A nanobody against bacterial shikimate kinase, one change at a time

The starting design was a 114-residue nanobody set against the side of bacterial shikimate kinase. Structures and binding effects alike were computed, and none was measured. Residues are numbered sequentially along each chain, without an antibody numbering scheme.

Target sequence: MERLVLIGVMCSGKSTVGRLAAERLDWDFVDFDDAIEHDHNQRIADIFRDHGESHFRGLEAKMTAKMAGSRDVVLAPGGGWVTQPALVDQLRPGGLIVWLRVQAEAALERHLRQATVERPLLATDDPLGVVHSVLSERRPLYEVADAVIETDSLTPDEVAAEIVRLMRQHDS

Starting nanobody: QVQLVESGGGLVQVGGSLRLSCVVSGSTFILLPMGWYRQAPGKRREMVADIRNTGSPKYAGSVKGRFTISRDNAKKTSYLQMNNVKPEDTGVYYCRLTQGEDYWGQGTQVTVSS

The binder's CDR2 lay along an acidic loop and strand, where R52, N53 and K58 met the target's D26 to F29. In CDR1, I30 rested against the target's helical H38, L31 against V30 and M63, and P33 against D28. Framework residues N73 and K76 also reached the target's H38.

Trial 1 made the change R52N in CDR2. The arginine had formed salt bridges with the target's D26 and D28, hydrogen-bonded to the D26 backbone and lain against W27. The variant scored below the starting design and could not be placed with confidence. Short, neutral asparagine probably lacked the reach and charge this acidic patch called for.

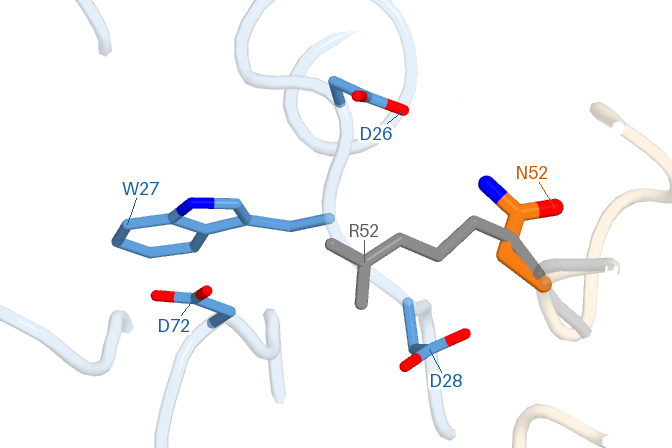
R52N, overlaid on the earlier pose near target D26, W27, D28 and D72, with the old side chain gray, the new one orange and target residues blue. In every panel, a dashed line is a polar contact in that particular model; the text counts only contacts that most of the models share.

Trial 2 paired T54Y with S56H in CDR2. T54 had grazed the target's A22 and W27 to F29, and S56 had brushed D26. The predicted effect was negative, and no reliable pose emerged. Either ring may have crowded the edge of the site.

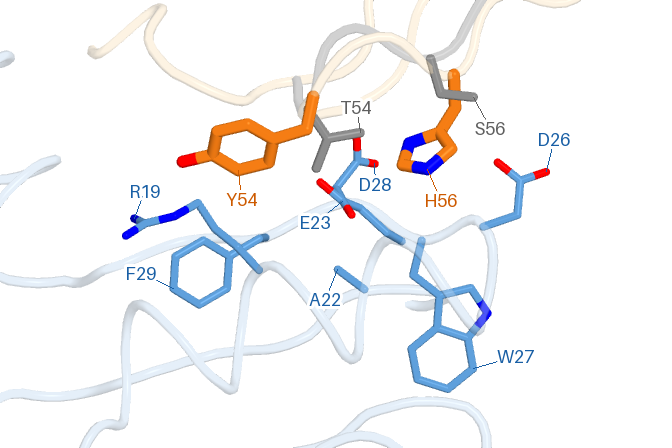
T54Y and S56H, overlaid on the earlier pose near target A22 and D26 to F29.

Trial 3 tried L31K in CDR1, replacing the leucine that lay against the target's V30 and M63. This was predicted to diminish binding and left the pose uncertain. A charged amine was probably a poor partner for those nonpolar side chains.

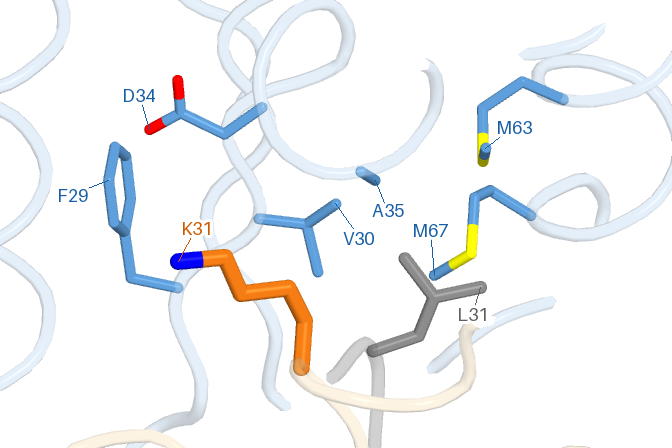
L31K, overlaid on the earlier pose near target V30, M63 and M67.

Trial 4 introduced T28K and L32K in CDR1. T28 had lightly touched the target's D39 and K66, and L32 had skimmed D28. The pair scored below the starting design, with no dependable placement. Having an aspartate nearby did not appear to be enough, though either lysine could have been responsible.

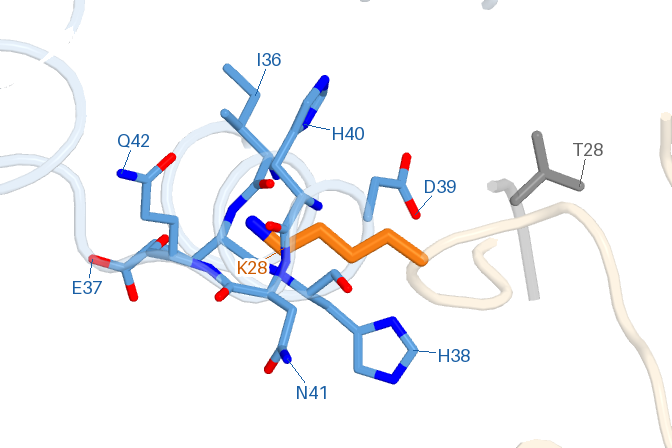
T28K, overlaid on the earlier pose near target H38 and D39.

Trial 5 combined S27R in CDR1 with N53A in CDR2. S27 had only brushed the target's D39, whereas N53 had made hydrogen bonds with D28 and the F29 backbone. The predicted effect was negative and the pose unresolved. Alanine has no side-chain amide to bond with the strand, a plausible cost, although the arginine may have contributed.

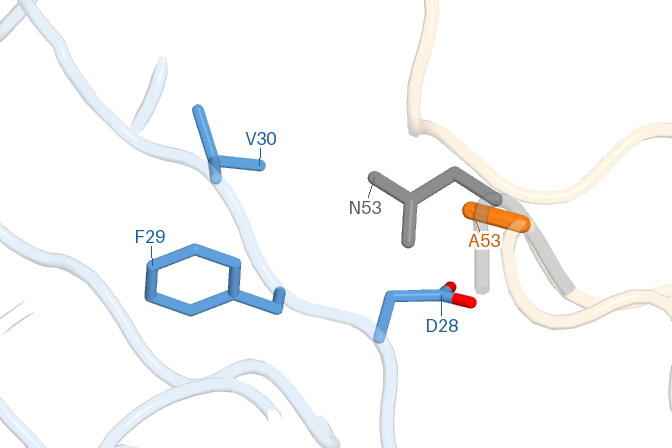
N53A beside target D28, F29 and V30.

Trial 6 made L31N and P33Y in CDR1, where the leucine had met the target's V30 and M63 and the proline D28. Together they were predicted to diminish binding, and no trustworthy pose was found. A polar residue again faced a nonpolar patch, but the bulky tyrosine could also have mattered.

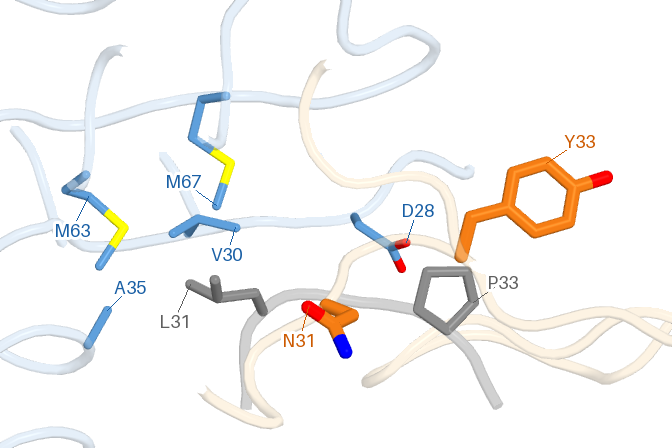
L31N and P33Y beside target D28, V30 and M63.

Trial 7 brought N53H and S56I into CDR2. N53 had been bonded to the target's strand at D28 and F29, with S56 just reaching D26. The variant scored below the starting design and had no convincing placement. Histidine may not have reproduced asparagine's bonding geometry, and isoleucine offered the aspartate no polar partner.

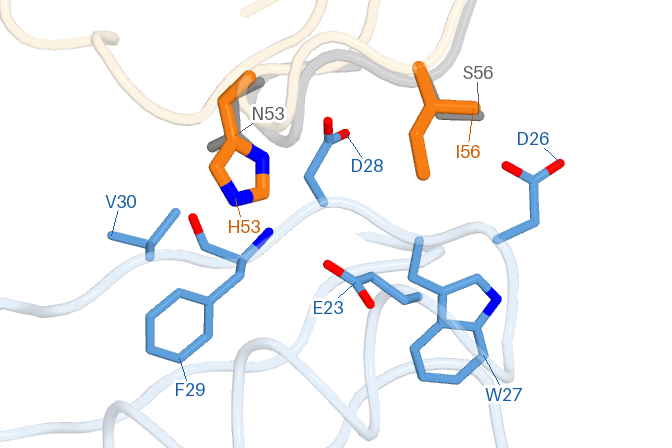
N53H and S56I, overlaid on the earlier pose near target D26, D28 and F29.

Trial 8 joined T28D in CDR1 to K58I in CDR2. T28 had sat loosely by the target's D39 and K66, and K58 had formed a salt bridge with D26. The predicted effect was negative, again without a settled pose. Losing that bridge was one possible cause, and bringing an aspartate near the target's D39 was another.

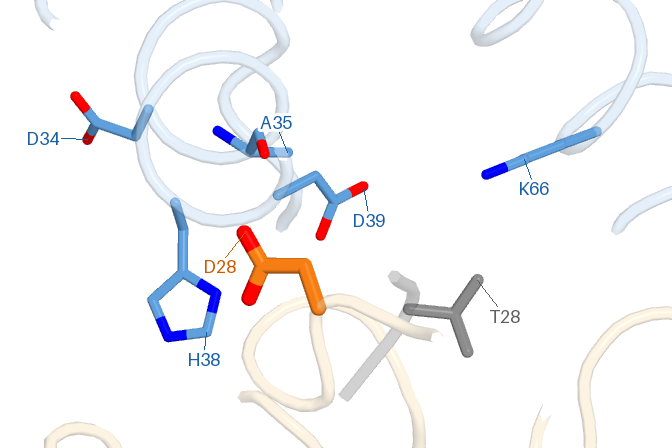
T28D, overlaid on the earlier pose near target D39 and K66.

Trial 9 made I30G and P33R in CDR1. The isoleucine had leaned on the target's H38 and the proline on D28. This variant scored far above the starting design and became the best design so far. G30 only grazed the target's A35, while R33 made a backbone hydrogen bond to D28. The binder's R52 traded its salt bridge with the target's D26 for one with D72, while still lying against D26. Replacing proline frees a backbone NH and glycine adds flexibility, so either change could have helped the loop settle. Both were carried forward.

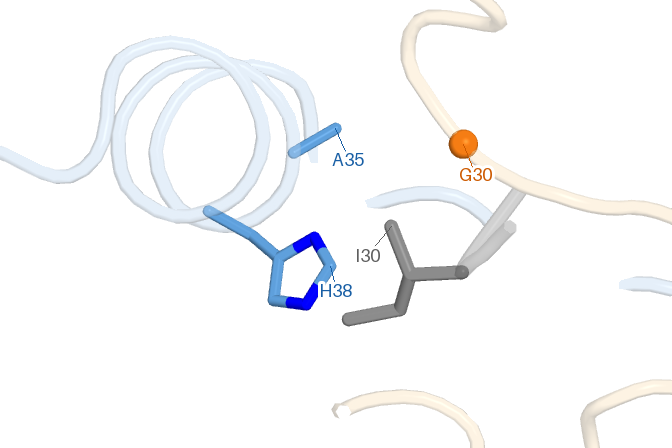
I30G beside target A35 and H38.

Trial 10 tested R52K and N53S in CDR2. R52 had bridged the target's D28 and D72, and N53 had bonded to D28 and F29. The pair scored far below the best design so far and gave no reliable pose. Positive charge and polarity were both preserved, which suggested that the exact shape of one or both side chains mattered.

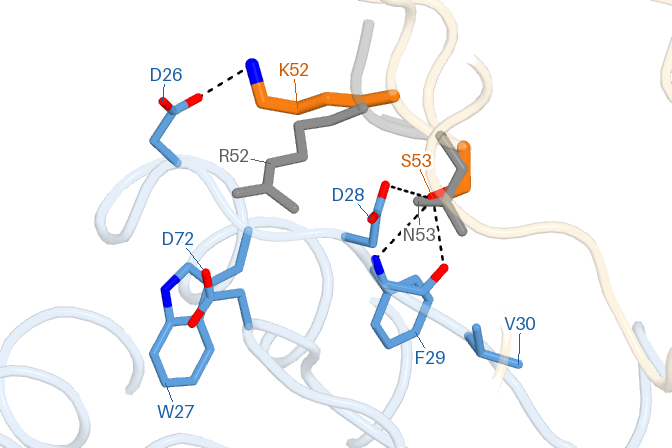
R52K and N53S beside target D26 to F29 and D72.

Trial 11 combined L32Y in CDR1 with G100S in CDR3. L32 had rested against the target's D28, and G100 had skimmed G69 and S70. The changes were predicted to diminish binding. Yet the tyrosine spread across the target's D28, V30, M67 and V73, and the serine brushed K66. These contacts did not explain the loss.

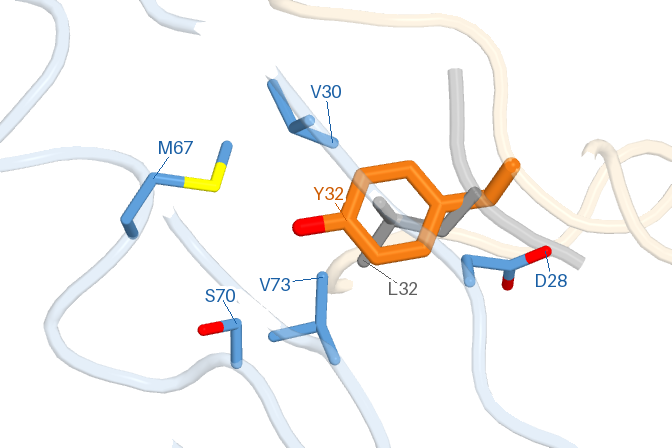
L32Y beside target D28, V30, M67 and V73.

Trial 12 made F29G in CDR1 and N53I in CDR2. The binder's F29 had nestled against the target's helical D39, M63 and K66, while N53 held the strand. The predicted effect was strongly negative, with no credible pose. Removing both a ring and a bonding amide probably weakened two separate footholds.

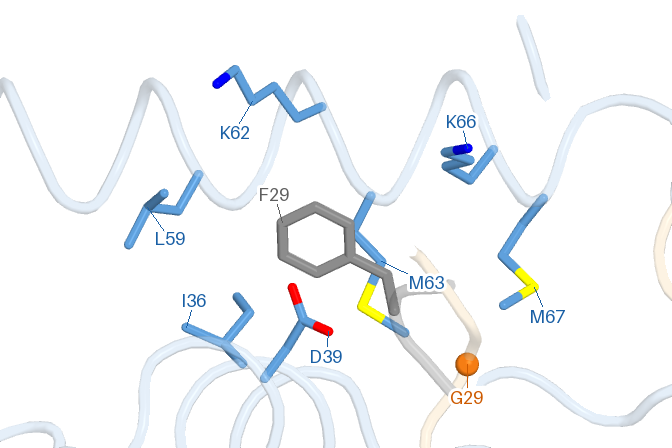
F29G, overlaid on the earlier pose near target D39, M63 and K66.

Trial 13 changed only that phenylalanine, with F29K replacing the ring beside the target's D39, M63 and K66. It scored far below the best design so far and could not be confidently placed. Lysine might have paired with the target's D39, but the site apparently favored a broad nonpolar ring, and the nearby K62 and K66 may have repelled it.

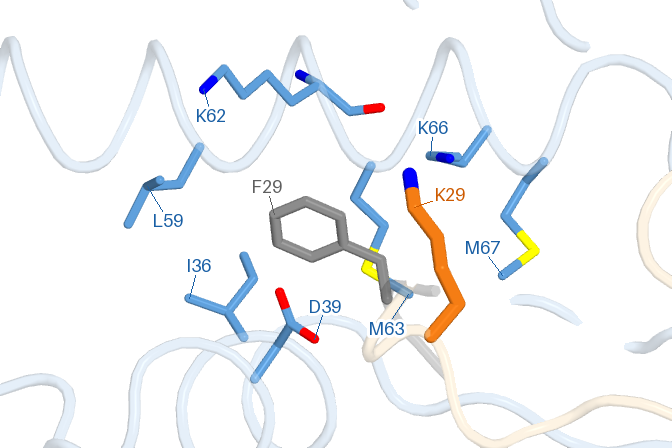
F29K, overlaid on the earlier pose near target D39, K62, M63 and K66.

Trial 14 made P57T at a CDR2 position with no lasting target contact. The predicted effect was positive, and the variant became the best design so far. The threonine made no lasting contact either, but the binder's T28 gained a backbone hydrogen bond to the target's D39. The benefit was presumably indirect, perhaps through loop shape.

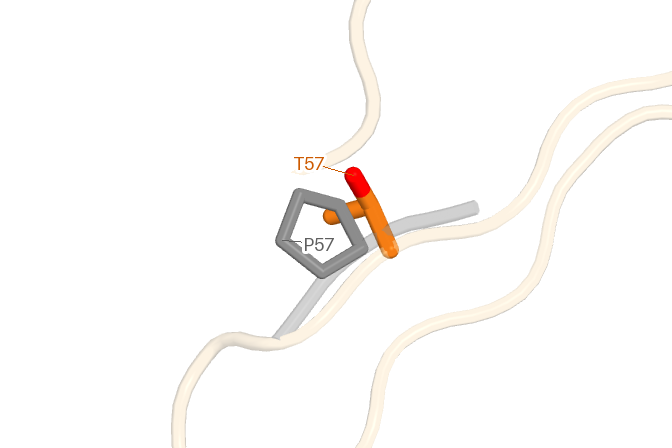
P57T, with no target residue close enough to be drawn.

Trial 15 paired G26N in CDR1 with R52F in CDR2. G26 had grazed the target's D39, and R52 had engaged D26 to D28 and D72. This was predicted to diminish binding sharply. The asparagine made no persistent contact. The phenylalanine still covered the target's D26 to D28, but without arginine's hydrogen bond or salt bridges. The binder's S27 and T28 lost their bonds to the target's D39, and its F29 lost touch with K62, although T28 and T54 gained bonds to the target's K66 and W27. Covering the acidic patch seemed insufficient, though G26N may have shared the blame.

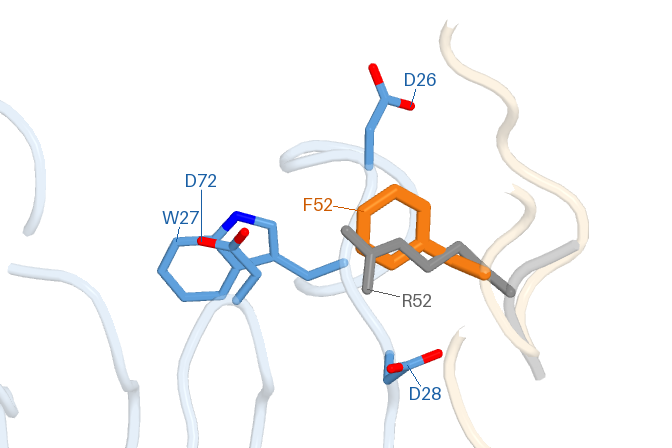
R52F beside target D26, W27, D28 and D72.

Trial 16 made T28E and R33L in CDR1. The old residues had formed backbone hydrogen bonds to the target's D39 and D28, respectively. The variant scored above the best design so far, and both changes were kept. E28 formed a salt bridge with the target's K62 and a backbone hydrogen bond to K66, despite lying near the like-charged D39. L33 preserved the bond to the target's D28, suggesting that it did not require arginine. The binder's S27 lost its bond to the target's D39, and K76 its contact with H38. Glutamate may have reached a lysine that the earlier, shorter aspartate could not, but neither was tested alone.

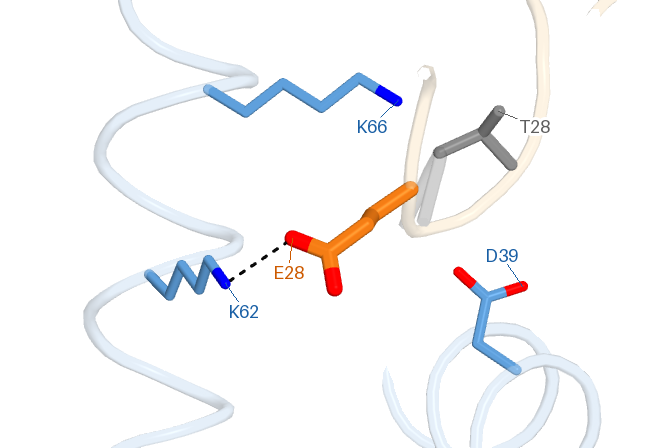
T28E beside target D39, K62 and K66.

That variant was the best overall, carrying T28E, I30G, P33L and P57T. It scored far above the starting design, with a confidently predicted interface.

Final nanobody: QVQLVESGGGLVQVGGSLRLSCVVSGSEFGLLLMGWYRQAPGKRREMVADIRNTGSTKYAGSVKGRFTISRDNAKKTSYLQMNNVKPEDTGVYYCRLTQGEDYWGQGTQVTVSS

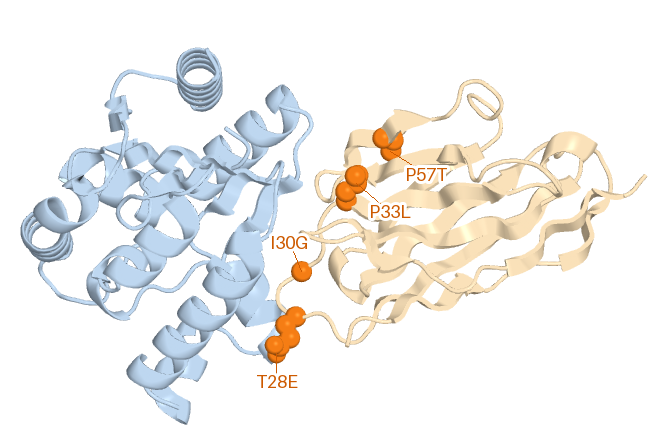
The final complex, with the target pale blue, the binder pale orange and side chains that differ from the start as orange spheres.

The predictions favor a binder that holds two neighboring surfaces. At the target's acidic D26 to F29 stretch, they favor arginine at binder position 52, asparagine at 53 and lysine at 58, although only the arginine was tested alone. A non-proline residue at 33 can add a backbone bond to the target's D28. Among the target's helices, they favor phenylalanine at binder position 29, against A35, I36, K62, M63 and K66. Glutamate at 28 and glycine at 30 suit the target's K62 and K66, though each arrived with another change. Away from the contacts, threonine is preferred to proline at 57.

The predictions argue against lysine at binder positions 29 and 31, and against giving up the arginine at 52 or the asparagine at 53. Bulkier residues at 32, 54 and 56 appeared only in lower-scoring pairs, so filling more of the target's surface is not in itself expected to strengthen binding.